Scientist: We have an antibody Fv against a DUF3768 domain-containing protein from Alphaproteobacteria.

The target is: MSTLDTDRDALQEMQDEHTARIRELNDAFRTRTGLIAPWIALGELVITRGVAAHGNDFINRALEEVRAFSEFTESNDPWGEHDFGVFALDGVTLNWKVDCYDEERETASPDASDPAQTRRVLTVMLAEEY

The starting design is: VH: QVQLVQSGAEVKKPGASVKVSCKASGYGFNSYLINWMRQAPGQGLEWMGWIRVDRGRTTYADKFQGRVTFTLDTSISTAYMELSRLRSDDTAVYYCARSDIHGPLPRIVTIWGQGTLVTVSS VL: DVVMTQSPLSLPVTLGQPASISCRSSQSVVDSDGNILLHWYLQKPGQSPQLLIYEASNRASGVPDRFSGSGSGTDFTLKISRVEAEDVGVYYCMQTSPDSGTFGQGTKLEIK

How does it sit?

Colleague: Every structure and outcome here reflects a computational prediction, not a laboratory measurement. H: and L: mark the antibody's heavy and light chains, each numbered sequentially, and unprefixed residues are the target's.

H:Leu33, H:Trp50, H:Arg52 and H:Arg57 gather around Trp79 in a target loop. H:Arg52 forms salt bridges with Glu81 and Asp83, and H:Arg55 with Glu81. CDR-H3 lies against Phe84 and Tyr130, while CDR-L1 hydrogen-bonds to Thr73, Ser75 and Asn76.

Scientist: Suppose H:Asp54→Ile and H:Asp100→Ser were present. Would it become a poorer binder?

Colleague: Yes, a far poorer one is predicted. Position 54, in CDR-H2, only grazes the target with either side chain. In CDR-H3, H:Asp100 rests against Tyr130, whereas the shorter serine finds no lasting partner. H:His102 also loses its packing against Asp83. These losses may explain the drop, and the starting design stays.

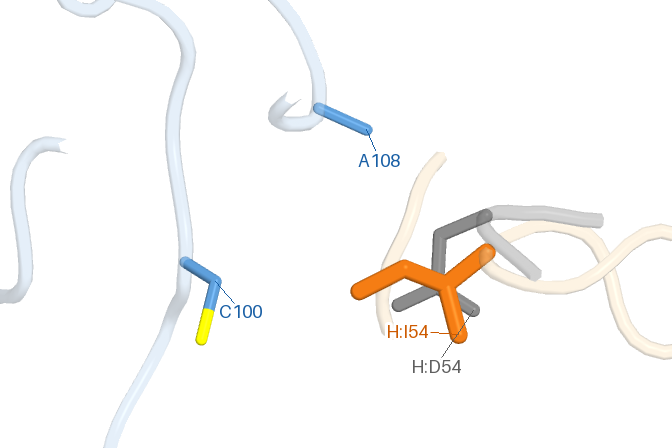
H:Asp54→Ile beside Cys100 and Ala108, with the old side chain gray, the new one orange and target residues blue. Each close-up shows one of several predicted models, with close polar atoms joined by dashes; a bond that most other predictions lack is treated as absent in the text.

Scientist: Do H:Leu33→Phe, H:Trp50→Leu and H:Gly103→Ala favour or disfavour binding?

Colleague: Together they strongly disfavour predicted binding. Phenylalanine in CDR-H1 keeps the contact with Trp79, but leucine at CDR-H2 position 50 loses it, as does H:Arg52. Position 103 shifts from brushing Phe84 and Tyr130 to brushing Ser75 and Asn76. Thinner cover around Trp79 is a plausible cause.

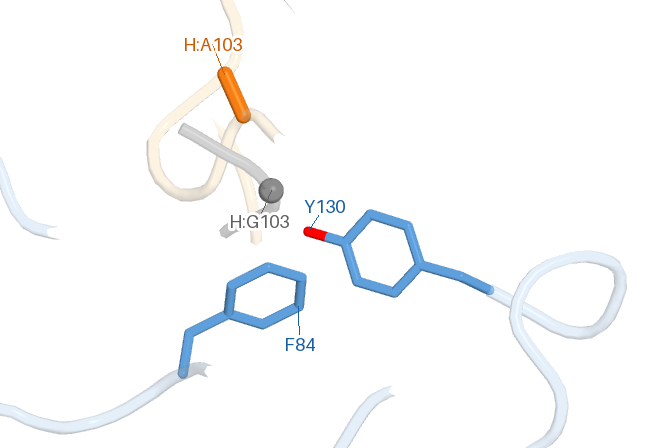
H:Gly103→Ala with the target's Phe84 and Tyr130.

Scientist: Should H:Arg55→Asn, H:His102→Phe and L:Ser32→His go into affinity maturation?

Colleague: No; they seem to undermine modelled binding severely, leaving no reliable pose. L:Ser32 has little contact to lose, but neutral asparagine cannot replace the salt bridge from H:Arg55 to Glu81. H:His102 lies against Asp83, Phe84 and Tyr130, and a ring without polar nitrogens may suit that acidic neighbour less well.

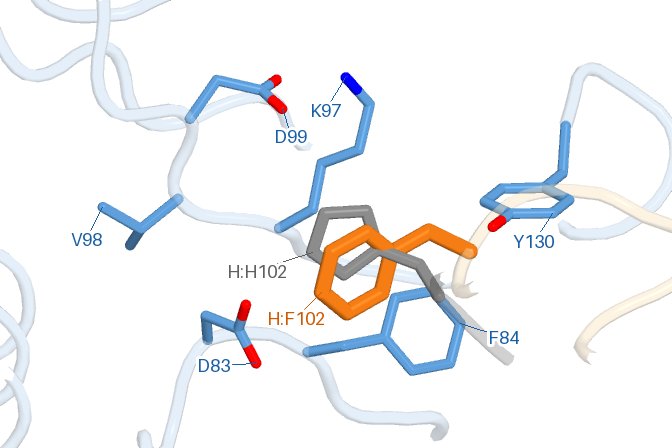
H:His102→Phe laid onto the earlier pose, near Asp83, Phe84 and Tyr130.

Scientist: Which better describes the variant with H:Asn30→Leu and H:Gly103→Arg, a stronger binder or a weaker one?

Colleague: A stronger one in the prediction, and it becomes the best design so far. In CDR-H1, leucine trades a hydrogen bond to Thr107 for packing there, and still meets Ala108. Arginine lies against Phe84 and Tyr130, which glycine only skims. Either mutation could help by burying more surface.

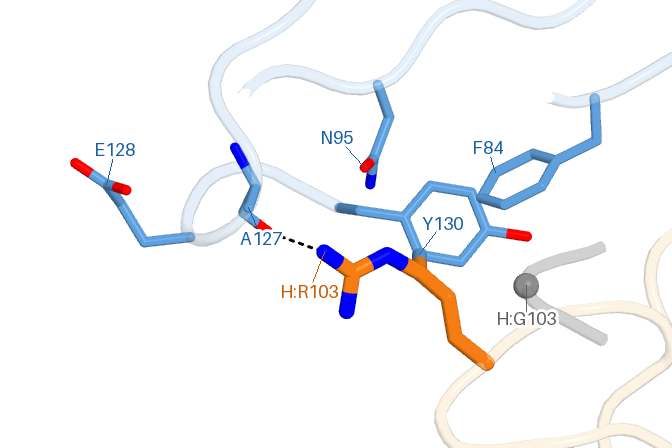
H:Gly103→Arg among Phe84, Glu128 and Tyr130.

Scientist: On that background, do H:Arg52→Tyr, H:Arg103→Tyr and H:Leu105→Val impair binding?

Colleague: Yes, predicted binding is badly impaired, and the antibody cannot be placed with confidence. H:Leu105 only brushes Ser75, while H:Arg103 supplies packing against Phe84 and Tyr130. My main suspect is position 52, where tyrosine lacks the charge to pair with Glu81 and Asp83.

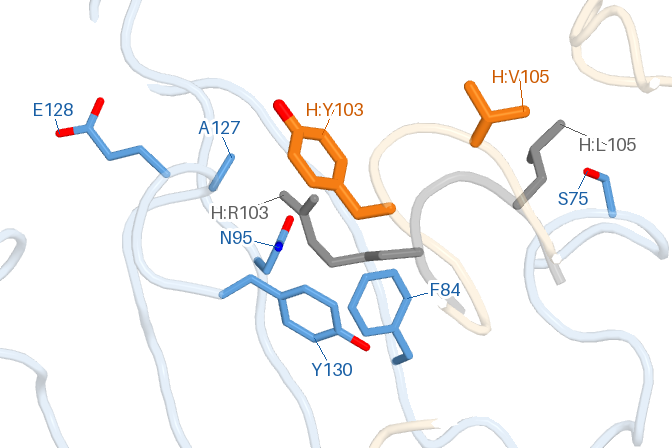
H:Arg103→Tyr and H:Leu105→Val with Ser75, Phe84 and Tyr130.

Scientist: Might a variant with H:Leu33→Trp and H:Arg52→Val be expected to bind more poorly?

Colleague: Yes, much poorer binding is expected, again without a dependable pose. Both original residues touch Trp79. Tryptophan might crowd that spot, and valine has neither the reach nor the charge for arginine's salt bridges.

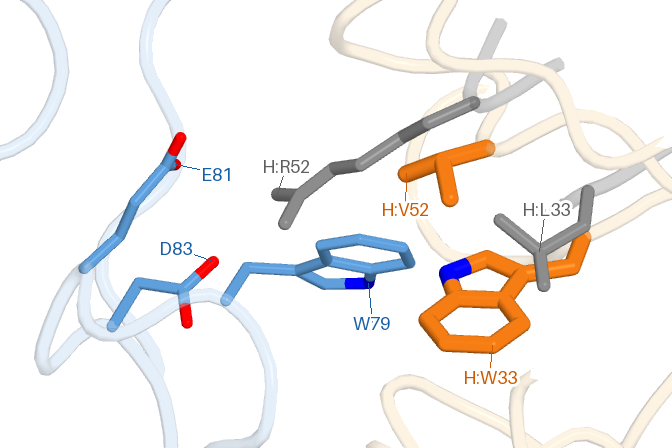
H:Arg52→Val and H:Leu33→Trp around Trp79, Glu81 and Asp83.

Scientist: Suppose we had H:His102→Ile, H:Arg103→Ser and L:Asp33→Ala. Would binding be poorer?

Colleague: Yes, far poorer by prediction, with the placement uncertain. The two original CDR-H3 residues cover Phe84, and L:Asp33 in CDR-L1 hydrogen-bonds to Thr73. Serine offers little packing surface and alanine's side chain cannot hydrogen-bond, so two patches probably weaken at once.

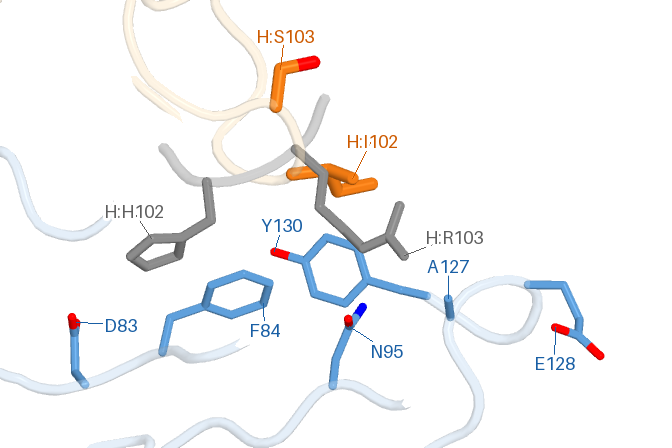
H:His102→Ile and H:Arg103→Ser laid onto the earlier pose, near Asp83, Phe84 and Tyr130.

Scientist: Comment on whether H:Arg52→Lys with H:Asp54→Phe favours binding.

Colleague: The pair heavily disfavours computed binding, and no convincing pose emerges. Lysine keeps the charge but lacks arginine's flat guanidinium group, which may be what lets one residue meet Trp79 and two carboxylates. Alternatively, phenylalanine may be too bulky where aspartate grazes Ala108 and Ser109.

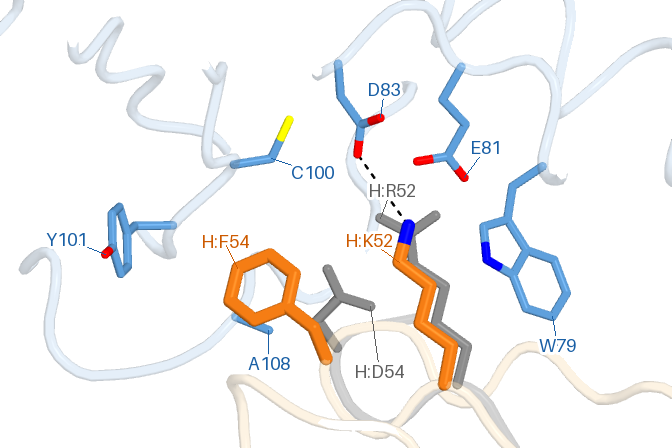
H:Arg52→Lys and H:Asp54→Phe with Trp79, Glu81, Asp83 and Ala108.

Scientist: Should H:Arg103→Gly, H:Pro106→Leu and L:Asp31→Asn be taken forward?

Colleague: Yes; they seem to boost predicted binding, giving the best design so far. In CDR-H3, leucine reaches Ser75 and Pro78, where proline has no stable contact. L:Asn31 keeps the hydrogen bond to Ser75 and settles against Glu74, perhaps because it no longer carries a repelling charge. L:Ser32 gains a backbone hydrogen bond with Glu74, and H:His102 gains hydrogen bonds with Asp83 and Tyr130. Restoring glycine gives up arginine's packing, which this combination apparently can spare.

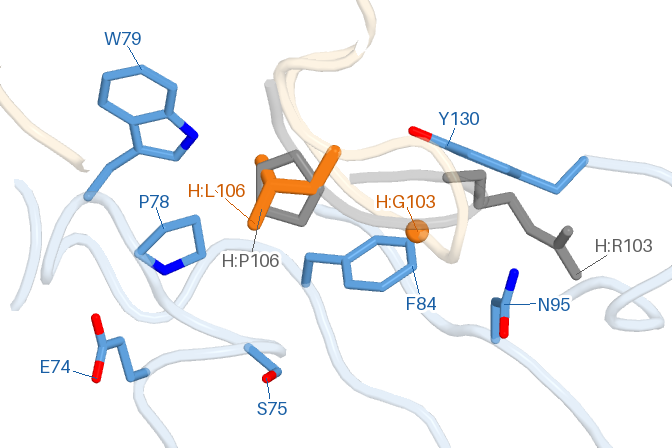
H:Arg103→Gly and H:Pro106→Leu with Ser75, Pro78, Phe84 and Tyr130.

Scientist: Is a variant adding H:Arg55→Thr and H:Arg107→Lys stronger than that design, or weaker?

Colleague: Much weaker, as modelled. Threonine in CDR-H2 loses the Glu81 salt bridge and the packing against Ala112. Lysine in CDR-H3 gains contact with Trp79, but H:Leu30 leaves Thr107 and Ala108, and H:Asp54 ends up near the like-charged Asp83 and Asp99. Removing a positive charge from this acidic patch looks costly.

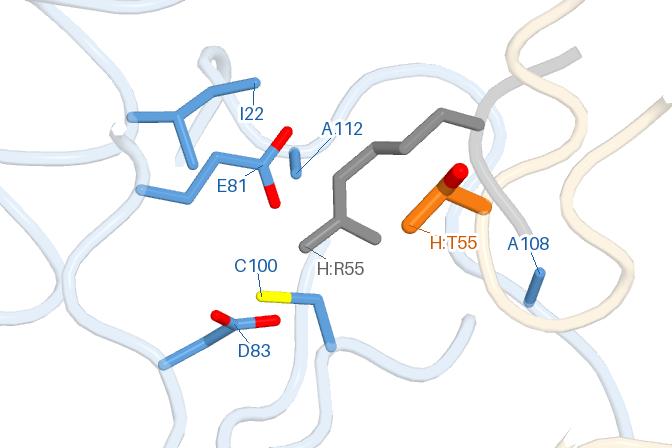
H:Arg55→Thr near Glu81, Asp83, Ala108 and Ala112.

Scientist: Do H:Trp50→Ala and H:Asp54→Asn impair binding?

Colleague: Yes, binding is predicted to suffer. Asparagine skims Ala108 and Ser109 just as aspartate does, while alanine loses tryptophan's contact with Trp79. The missing aromatic ring is the likelier cause.

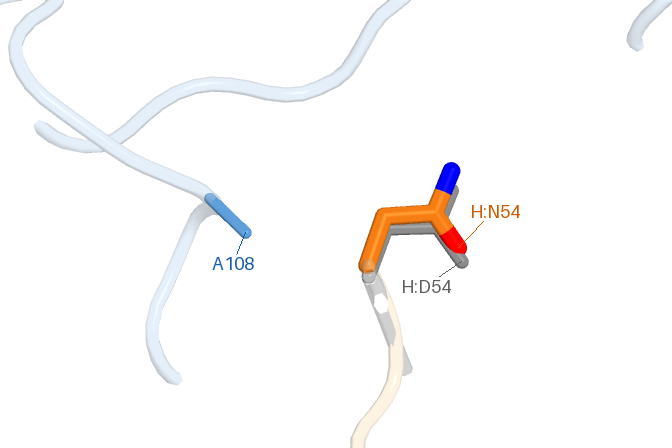
H:Asp54→Asn beside Ala108.

Scientist: Might H:Gly103→Val with H:Leu106→Ile bind more poorly?

Colleague: Yes, far poorer binding is expected. Valine gains packing against Phe84, but isoleucine loses Ser75 and Pro78, and H:Ile101 comes away from Trp79. Both new side chains branch close to the backbone, which may reshape CDR-H3.

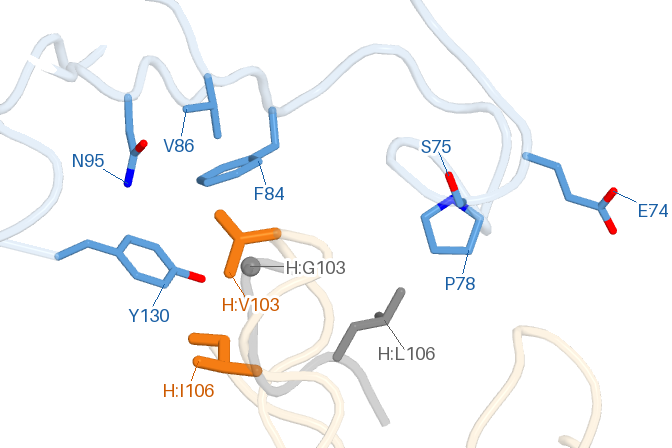
H:Gly103→Val and H:Leu106→Ile with Ser75, Pro78 and Phe84.

Scientist: Suppose H:Asp54→Ser and L:Asp33→Lys were present. Would it be a poorer binder?

Colleague: Yes, a poorer one is predicted. Position 54 stays at the fringe, near Ala108. L:Asp33 hydrogen-bonds to Thr73, Ser75 and the backbone of Glu74 and Ser75, while lysine merely leans on Glu74. L:Asn31 loses its contacts too. A short hydrogen-bond acceptor seems to suit this loop better than a long, positive side chain.

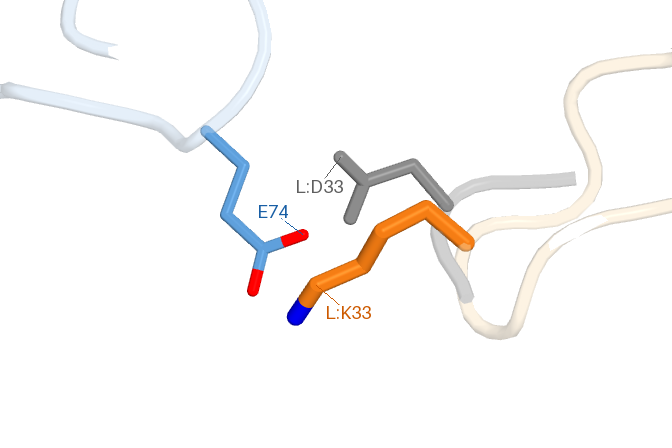
L:Asp33→Lys beside Glu74, with the old binder laid onto the new pose.

Scientist: Do H:Ser31→Asp and H:Asp54→Asn favour or disfavour binding?

Colleague: They favour predicted binding, and this becomes the best design so far. The contacts do not readily explain it. Serine in CDR-H1 has no regular partner, and aspartate sits near Asp99, which should repel it. Asparagine still grazes Ala108 and Ser109, though shedding a negative charge near an acidic surface might help. Elsewhere, H:Arg57 gains a hydrogen bond to His18, and H:His102 loses its backbone bond with Tyr130.

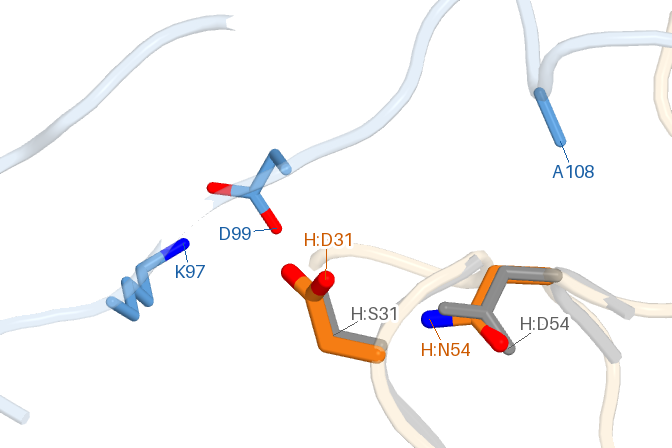
H:Asp54→Asn and H:Ser31→Asp with Lys97, Asp99 and Ala108.

Scientist: Should H:Leu106→Gln and H:Arg107→Tyr join them?

Colleague: No; they seem to undermine computed binding. Glutamine keeps contact with Pro78 and adds a hydrogen bond to the Ser75 backbone. Tyrosine lies against Pro78 and Trp79, which arginine hardly reaches. These local gains do not account for the result, although H:Arg57 does lose His18, and burying a polar amide may cost more than its bond repays.

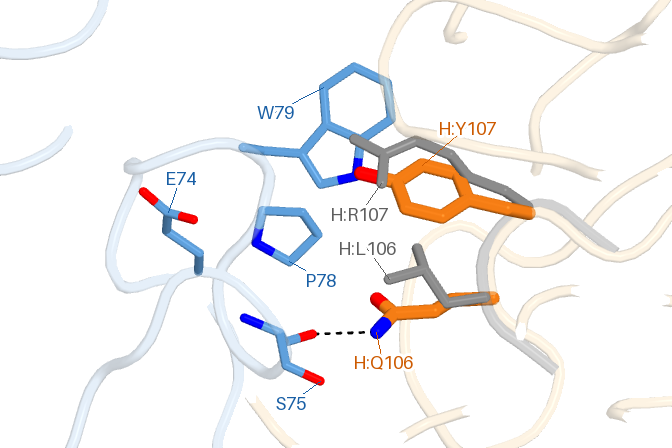
H:Leu106→Gln and H:Arg107→Tyr near Ser75, Pro78 and Trp79.

Scientist: Which describes H:Leu106→Gln paired with L:Asn35→Ile, stronger or weaker than the best design so far?

Colleague: Weaker, by prediction. Glutamine makes the same contacts, H:Arg57 again loses His18, and isoleucine in CDR-L1 drops asparagine's hydrogen bond to Ser75. Two setbacks cast suspicion on glutamine, though neither round isolates it.

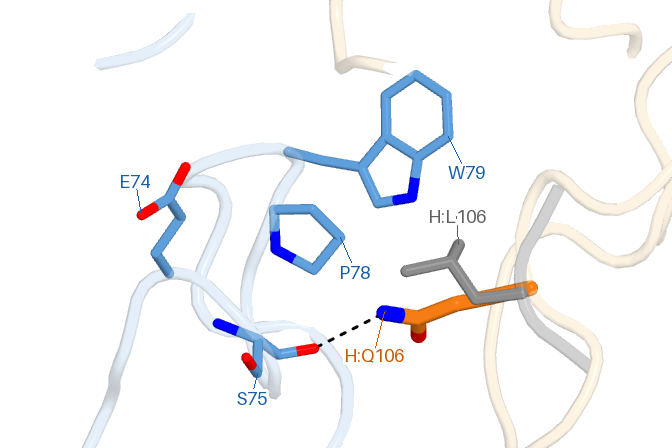
H:Leu106→Gln with Glu74, Ser75, Pro78 and Trp79.

Scientist: Which design comes out best overall?

Colleague: The one carrying H:Asn30→Leu, H:Ser31→Asp, H:Asp54→Asn, H:Pro106→Leu and L:Asp31→Asn. It is predicted to bind far better than the start, with a confidently modelled interface.

Its sequence is: VH: QVQLVQSGAEVKKPGASVKVSCKASGYGFLDYLINWMRQAPGQGLEWMGWIRVNRGRTTYADKFQGRVTFTLDTSISTAYMELSRLRSDDTAVYYCARSDIHGPLLRIVTIWGQGTLVTVSS VL: DVVMTQSPLSLPVTLGQPASISCRSSQSVVNSDGNILLHWYLQKPGQSPQLLIYEASNRASGVPDRFSGSGSGTDFTLKISRVEAEDVGVYYCMQTSPDSGTFGQGTKLEIK

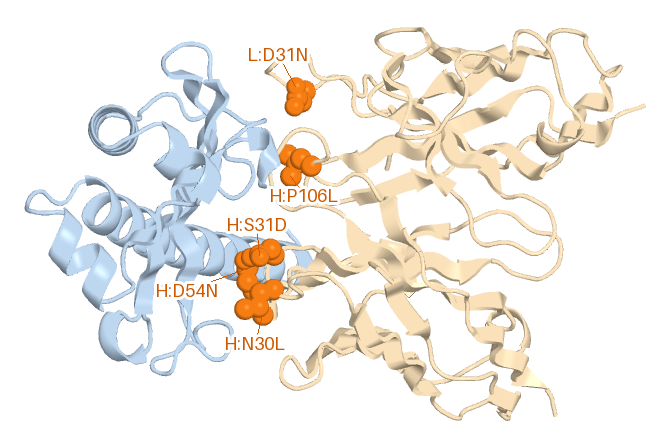
The whole final complex, with the target pale blue, the binder pale orange and side chains that differ from the start as orange spheres.

Scientist: What does this target want from a binder?

Colleague: The mutations come in groups, so individual preferences are inferences. At the centre, the predictions favour arginines at H:52 and H:55 facing the acidic patch of Glu81 and Asp83, and a polar ring, H:His102, that bonds to Asp83 while touching Pro78, Trp79 and Phe84. They favour nonpolar cover for Trp79 from H:Leu33 and H:Ile101. H:Trp50 also looks worth keeping, although it is not among the final design's main contacts.

Around that centre, they favour leucine at H:30 against Tyr101, Thr107 and Ala108, and at H:106 against Pro78. The loop from Thr73 to Ser75 appears best served by short hydrogen-bonding residues: L:Asn31, L:Ser32, L:Asp33 and L:Asn35.

The predictions disfavour combinations that replace either central arginine or H:His102, shrink H:Trp50, put β-branched residues at H:103 and H:106, or strip the light chain's hydrogen bonds. Even conservative swaps, such as arginine to lysine or leucine to isoleucine, deserve caution here, and extra contacts alone do not ensure better predicted binding.